Designing a minibinder against a YjcQ family protein

A phenylalanine in a loop, flanked by a glycine and an aspartate, marks the binding site on our target, a YjcQ family protein from Sporomusaceae. The binder is a three-helix design of 71 residues. All structures and outcomes here are computed, so every verdict on binding is a prediction drawn from a modelled interface.

Target sequence: MRSDLLLKLTQTHLENQDGPWENVSLTGPHDLILIRLCQAQQTQQNFKAINAAALGFDPRIFSMALKYLEKQGYLKGVVYTYQEDDPYPTNVDLSQAQVTAAGEAYEKKLG

Starting binder: SERSEANEYFRRNLRFVISFAREGDDPEEVIDVGFDILEENAKNIDPFEARVFAAKLRLLRARRAEEEEEQ

This is the structural model for those sequences.
């Protein structure tokens, strides 16, 4: 079987299997995390419940999403702890983090 | 069961990789994480689905390489 046919079948399988996958194309991990952070901040709750394990994220995806939110100016104050040769943080601390006014405005546009 | 839960975790995170590779600033890094997740979970997932996700990750990488050539 040719590789282009395999790729075509692969693409069709993902599209057909993924009825709820519409959220994958519209809602990235950074948007889901920001929604949770805004909810906690607006109700004056800390961010303890917002962590990779609780939300079902691979820790590497979680940390990349947080870095993206900070780069966009939606979040600040995240502390990342690294092991010597690991490009991904071994720990992420949100205790001093804050959603910015820009982050809250963006989150309102999501829904 | 543990296998069913592992499959859901695997699918969720690979969906996030695909979404993030389309919208993020560093798609090569997130695609690499996708392949790592796939390798780490290979024993707990359907081999056909594993090939499907691997092909999708390779397609995303190839699309990125074409964009760099055009610049």
């Amino acid at each position: 079987m040719r590789s282009d046919l395999l790729l075509k079948l692969t693409q069709t399988h993902l599209e057909n299997q993924d009825g709820p996958w519409e959220n994958v194309s519209l809602t990235g991990p950074h948007d889901l995390i920001l929604i949770r952070l805004c909810q906690a901040q607006q109700t004056q709750q800390n961010f303890k419940a917002i962590n990779a394990a609780a939300l079902g994220f691979d820790p590497r995806i979680f940390s990349m999403a947080l870095k993206y939110l900070e780069k966009q100016g939606y979040l600040k104050g995240v502390v990342y702890t690294y092991q010597e040769d690991d490009p991904y943080p071994t720990n992420v601390d949100l205790s001093q983090a804050q959603v910015t006014a820009a982050g809250e405005a963006y989150e309102k546009k999501l829904g | 069961s543990e296998r069913s839960e592992a499959n859901e975790y695997f699918r969720r995170n690979l969906r996030f990789v695909i979404s993030f590779a389309r919208e993020g600033d560093d798609p090569e890094e997130v695609i690499d994480v996708g392949f790592d997740i796939l390798e780490e979970n290979a024993k707990n997932i359907d081999p056909f689905e594993a090939r499907v996700f691997a092909a999708k990750l390779r397609l995303l990488r190839a699309r990125r390489a074409e964009e760099e050539e055009e610049q």

The loop in question is target G56, F57 and D58. Beside it, target P29, L32, I61, M64, A65 and Y68 form a largely nonpolar surface. The binder's first two helices lie across both. Each mutant is compared with the parent sequence, meaning the best design up to that point.

1. We start with F to Q at position 16, where the ring sits among target P29, L32, F57 and I61. In a word, the prediction is worse. The mutant has no reliable modelled placement, probably because an amide is a poor substitute for a hydrocarbon in such greasy surroundings. The parent sequence stays.

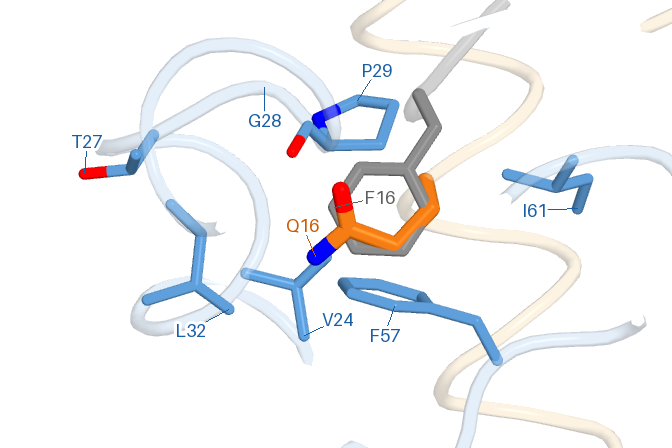
F to Q at position 16 near target P29, L32, F57 and I61, with the old side chain gray, the new one orange and target residues blue. In every panel, a dashed line is a polar contact in that particular model; only those that persist from model to model count as bonds in the text.

2. The swap is R to Y at position 22, which has no persistent contact with the target. Next to the parent sequence, this mutant is predicted to bind about equally well. The tyrosine finds no partner either, and the salt bridge from binder D36 to target R60 disappears at no evident cost. The swap is not kept.

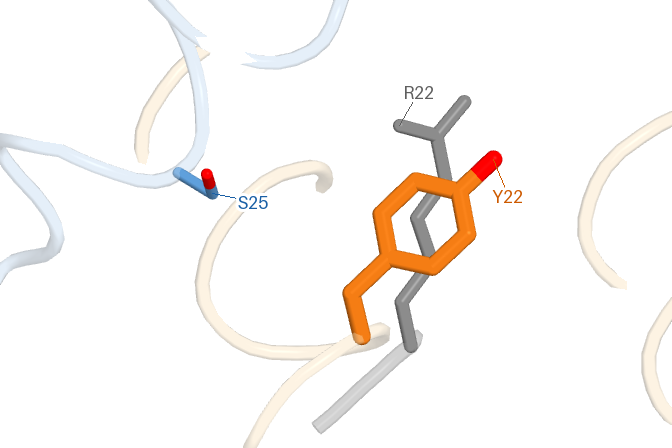
R to Y at position 22, with target S25.

3. Y to F at position 9 changes a residue that rests on target F57 and hydrogen-bonds to the D58 backbone. What this does to predicted binding is essentially nothing. The phenylalanine loses the hydrogen bond but lies along target G56, F57 and D58, suggesting that the ring matters more than the hydroxyl. Y9 stays.

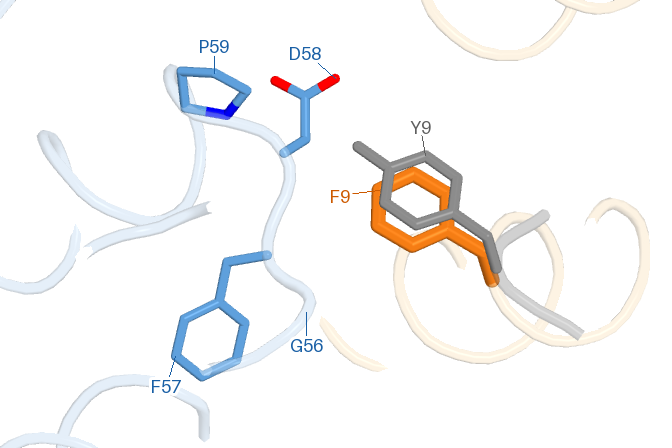
Y to F at position 9, with target G56, F57, D58 and P59.

4. F to Y at position 20 adds a hydroxyl to a ring nestled against target P29, M64, A65 and Y68. The verdict: likely a poorer binder than the parent sequence. The complex cannot be modelled with confidence. My reading is that this nonpolar hollow has neither room nor a partner for the hydroxyl. F20 stays.

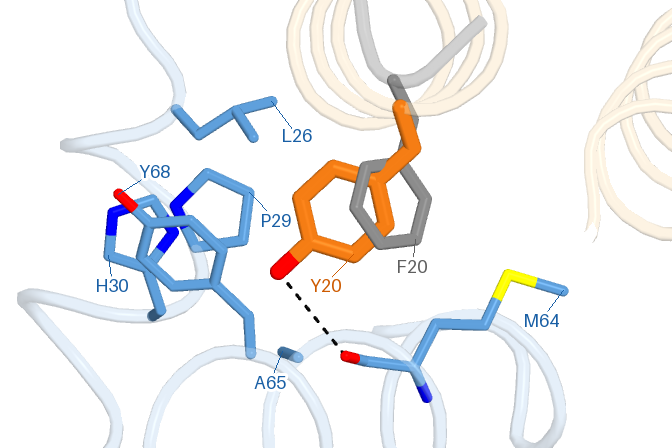
F to Y at position 20, with target P29, H30, M64, A65 and Y68.

5. This mutant pairs F to Y at position 20 with V to M at position 30. Both original residues touch target M64. Affinity is estimated to be lower than that of the parent sequence, and the placement is uncertain. The tyrosine alone already does that, so we learn only that methionine fails to rescue it. Neither swap is kept.

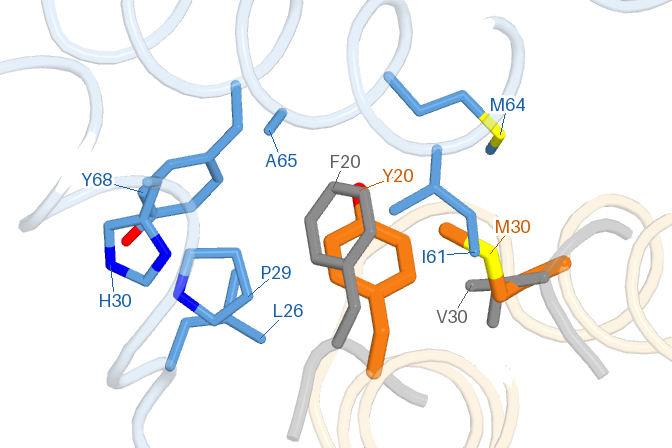
F to Y at position 20 and V to M at position 30, with target P29, I61, M64, A65 and Y68.

6. Here we have R to H at position 15, F to N at position 20 and E to Q at position 40. R15 forms a salt bridge with target D18, F20 fills its hollow, and E40 pairs with target R60 while lying near the like-charged D58. The binder's predicted grip is loosened, and no trustworthy complex emerges. Losing the ring is a plausible cause, but so is losing the salt bridges. All three swaps are dropped.

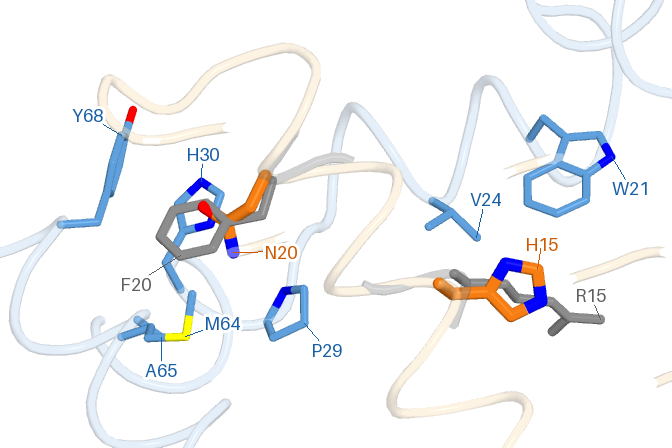
R to H at position 15 and F to N at position 20, with target W21, V24, P29, M64 and Y68.

7. F to L at position 16 puts a branched aliphatic side chain in place of the ring that meets target P29, L32, F57 and I61. If I had to sum up the prediction, it would be far better. Leucine keeps P29, F57 and I61, gives up L32, and the binder shifts. Binder E23 now reaches target H30, though close to the acidic D31, and binder D25 meets target Y68. A smaller side chain that is still nonpolar probably lets the helix seat more comfortably. This becomes the parent sequence.

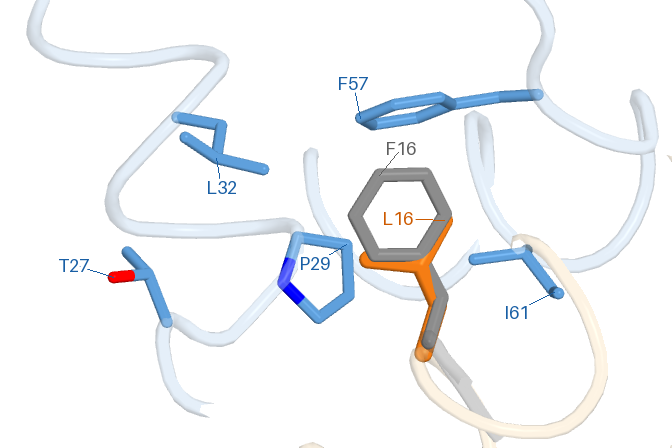
F to L at position 16, with target P29, L32, F57 and I61.

8. The swap is N to R at position 13. The asparagine hydrogen-bonds to the backbone of target G56 and D58 and tucks against F57, D58 and I61. Next to the parent sequence, the mutant is predicted to bind far worse, with no dependable placement. Arginine might seem a natural partner for D58, but it is probably too long to reproduce the short amide's fit to the backbone. N13 stays.

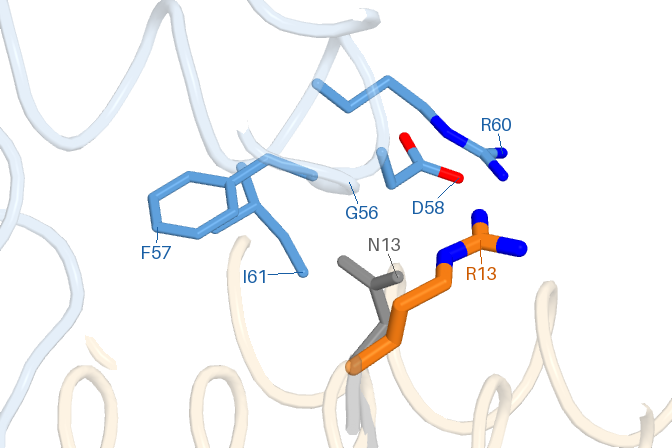
N to R at position 13, with the mutant laid onto the earlier pose beside target G56, F57, D58 and I61.

9. E to S at position 23 comes with V to R at position 52. E23 hydrogen-bonds to target H30 but sits near D31, while V52, on the third helix, touches target L14. The effect on predicted binding is to improve it. S23 only grazes target H30 and Y68, and R52 just brushes Q17. Relief of the repulsion with D31 could explain the gain, as could a positive charge near target D18, but the swaps are not tested separately. Both are carried forward.

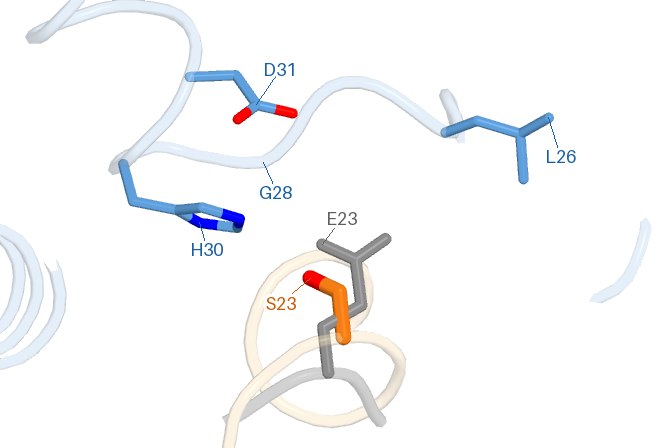
E to S at position 23, with target L26, G28, H30 and D31.

10. This mutant carries Y to R at position 9, F to S at position 20 and I to R at position 37. Y9 lies along the target's G56 to D58 loop, F20 contacts P29, H30, M64, A65 and Y68, and I37 touches D58. The verdict: likely a far poorer binder than the parent sequence. The model offers no convincing arrangement. Stripping so much nonpolar surface is the probable cause, though I cannot divide the blame. Nothing is kept.

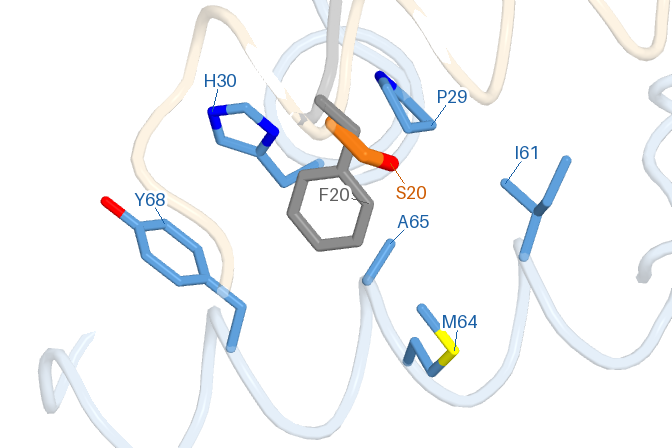
F to S at position 20, with the mutant laid onto the earlier pose beside target P29, H30, M64, A65 and Y68.

11. The swaps are N to K at position 13, L to Q at position 16 and R to L at position 63. N13 holds the target loop's backbone, L16 meets target P29, F57 and I61, and R63 has no regular partner. Affinity is estimated to be far lower than that of the parent sequence. In a shifted pose, K13 forms a salt bridge with target D58, Q16 takes over the backbone hydrogen bonds, and L63 meets target L6 and T10. Binder Y9 loses the loop altogether. The new contacts apparently cannot replace the original fit, and the mutant is discarded.

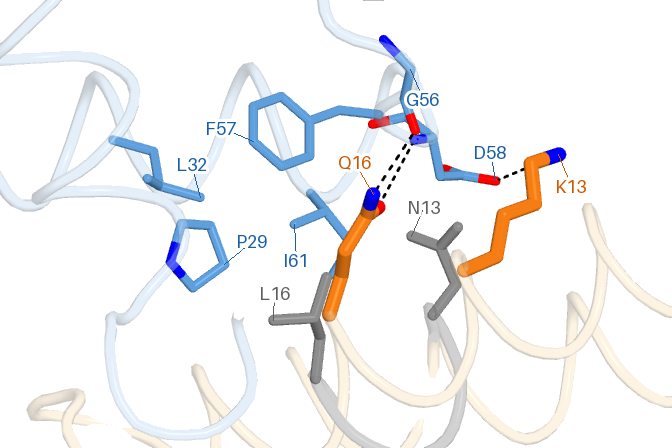
L to Q at position 16 and N to K at position 13, with target P29, G56, F57, D58 and I61.

12. Next come L to W at position 16, E to W at position 29 and I to F at position 37. The old residues touch the target's F57 patch, M64 and D58, respectively. The predicted grip is greatly loosened. Yet W16 regains target L32, W29 spreads over M64, K67 and P87 to P89, and F37 keeps D58. The contacts alone do not explain the loss, although the shifted pose suggests that the added bulk unseats the binder. The parent sequence stands.

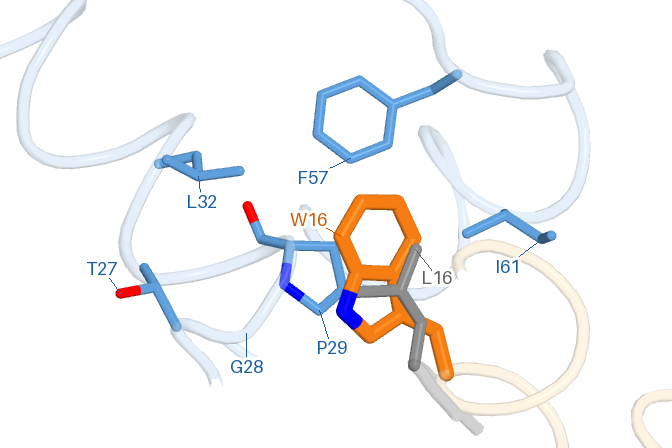
L to W at position 16, with target P29, L32, F57 and I61.

13. L to Q at position 16 now appears alone, replacing the leucine against target P29, F57 and I61. Summed up briefly, the prediction is far worse. Glutamine still touches P29 and F57 but loses I61. The two side chains are similar in size, so polarity is the likely problem, as in the first mutant. L16 stays.

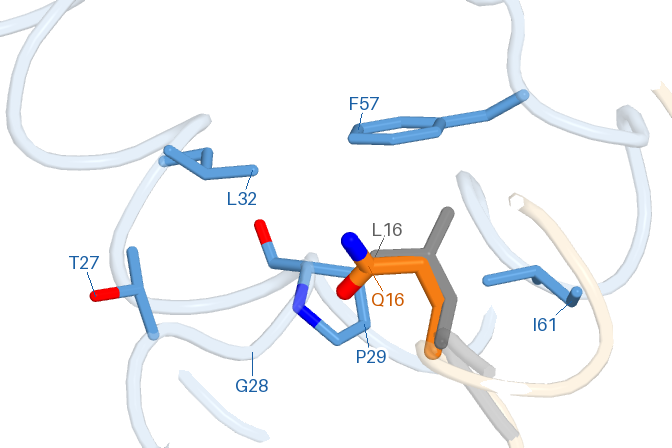
L to Q at position 16, with target P29, L32, F57 and I61.

14. L to K at position 16 is combined with R to I at position 22 and R to I at position 63. L16 occupies the nonpolar patch, R22 skims target V24, and R63 is free of the target. Next to the parent sequence, predicted binding is far worse. The binder moves, with K16 lying against target F57 and I61 and hydrogen-bonding to the G56 backbone. I22 grazes target R2 and L6, and I63 meets L9. A charge at position 16 is my main suspect, though it is not isolated. None is kept.

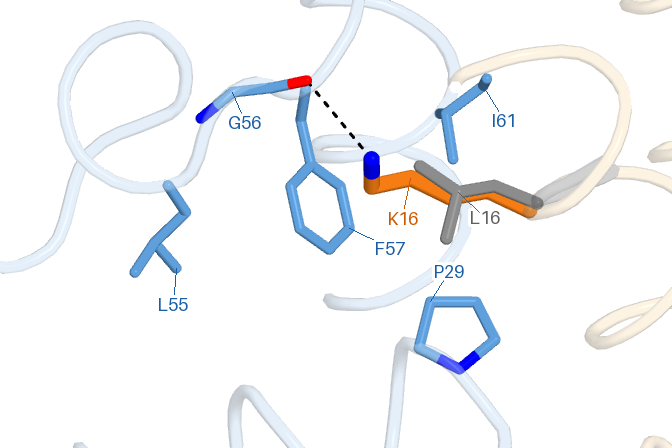
L to K at position 16, with the old binder laid onto the new pose beside target P29, G56, F57 and I61.

15. E to A at position 70 alters a residue near the binder's C terminus that makes no lasting target contact. It does essentially nothing to predicted binding. The alanine is equally uninvolved, as one would expect away from the interface, and the parent sequence is unchanged.

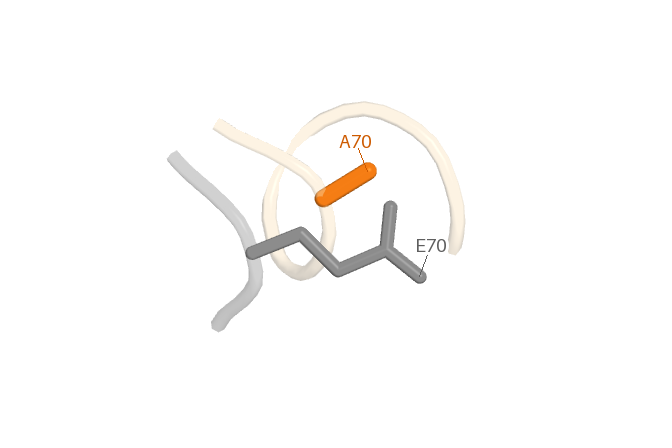
E to A at position 70, with no target residue close enough to draw.

16. This mutant has G to I at position 24, F to E at position 35 and A to R at position 62. G24, in the loop after the first helix, makes only glancing contact with target Y68, and the other two have no steady partners. The verdict: likely a better binder than the parent sequence. I24 now leans on Y68, while E35 and R62 stay off the target, and binder D25 loses its salt bridge to target K71. Covering the tyrosine ring is the simplest explanation, but indirect effects of the other swaps remain possible. All three are carried forward.

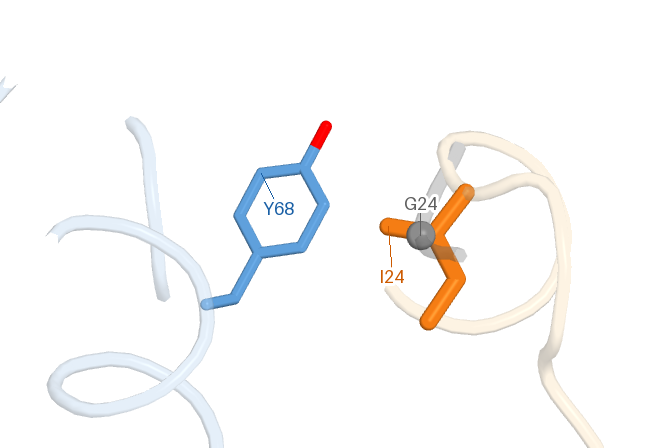
G to I at position 24, with target Y68.

17. S to A at position 4 accompanies E to P at position 29. S4 is clear of the target, and E29 rests against target M64. Affinity is estimated to be close to that of the parent sequence. A4 remains uninvolved, binder P29 lightly touches target M64 and Y88, and binder I37 loses target I61. Proline is often tolerated near the start of a helix, which may account for the indifference. Neither swap is kept.

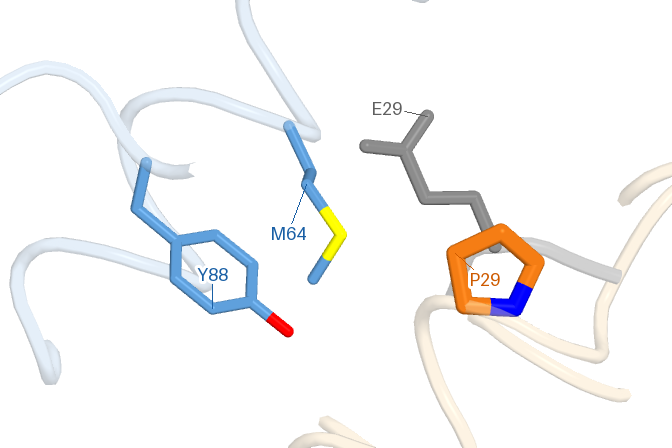
E to P at position 29, with target M64 and Y88.

18. The swaps are E to R at position 8, N to R at position 13 and R to L at position 63. Only N13 engages the target, at G56, F57, D58 and I61. The predicted grip is loosened. The pose shifts, R13 retains only backbone hydrogen bonding to target G56, and binder Y9 comes off the loop. R8 and L63 find no partners, and a new salt bridge from binder K56 to target D18 does not compensate. The arginine at 13 is the likely cause, given its earlier result alone. The parent sequence stands.

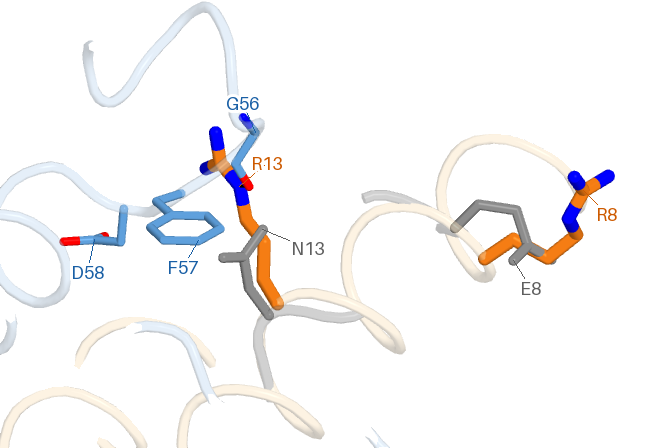
N to R at position 13 and E to R at position 8, with the old binder laid onto the new pose beside target G56, F57 and D58.

The best design is mutant 16, which differs from the start at L16, S23, I24, E35, R52 and R62. It is predicted to bind far better than the starting binder, with a confidently modelled interface.

Final binder: SERSEANEYFRRNLRLVISFARSIDDPEEVIDVGEDILEENAKNIDPFEARRFAAKLRLLRRRRAEEEEEQ

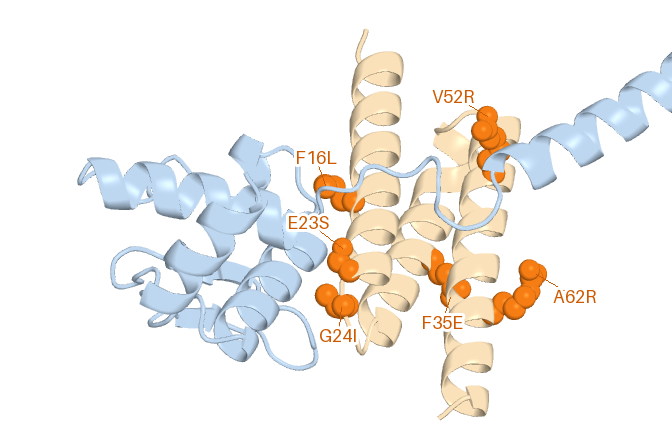
The final complex, with the target pale blue, the binder pale orange and side chains that differ from the start as orange spheres.

The predictions favor a binder whose first helix does most of the work. Position 13 wants a short amide that hydrogen-bonds to the backbone of target G56 and D58, with an aromatic ring at position 9, either Y or F, lying along the same loop. Position 16 wants a medium-sized nonpolar side chain against target P29 and F57, and leucine is the best of those tried. Position 20 wants phenylalanine in the hollow lined by target P29, H30, M64, A65 and Y68.

Around this core, the final model has binder V17, V30, V33 and I37 covering target I61 and M64, and salt bridges from binder E40 to target R60 and from binder R52 to target D18. Isoleucine at 24 against target Y68, serine at 23 and arginine at 52 are favored more tentatively, since each arrives with other swaps. The predictions argue against polar or charged side chains at 16, long basic ones at 13, even an added hydroxyl at 20, and several bulky aromatics introduced together merely to gain contact.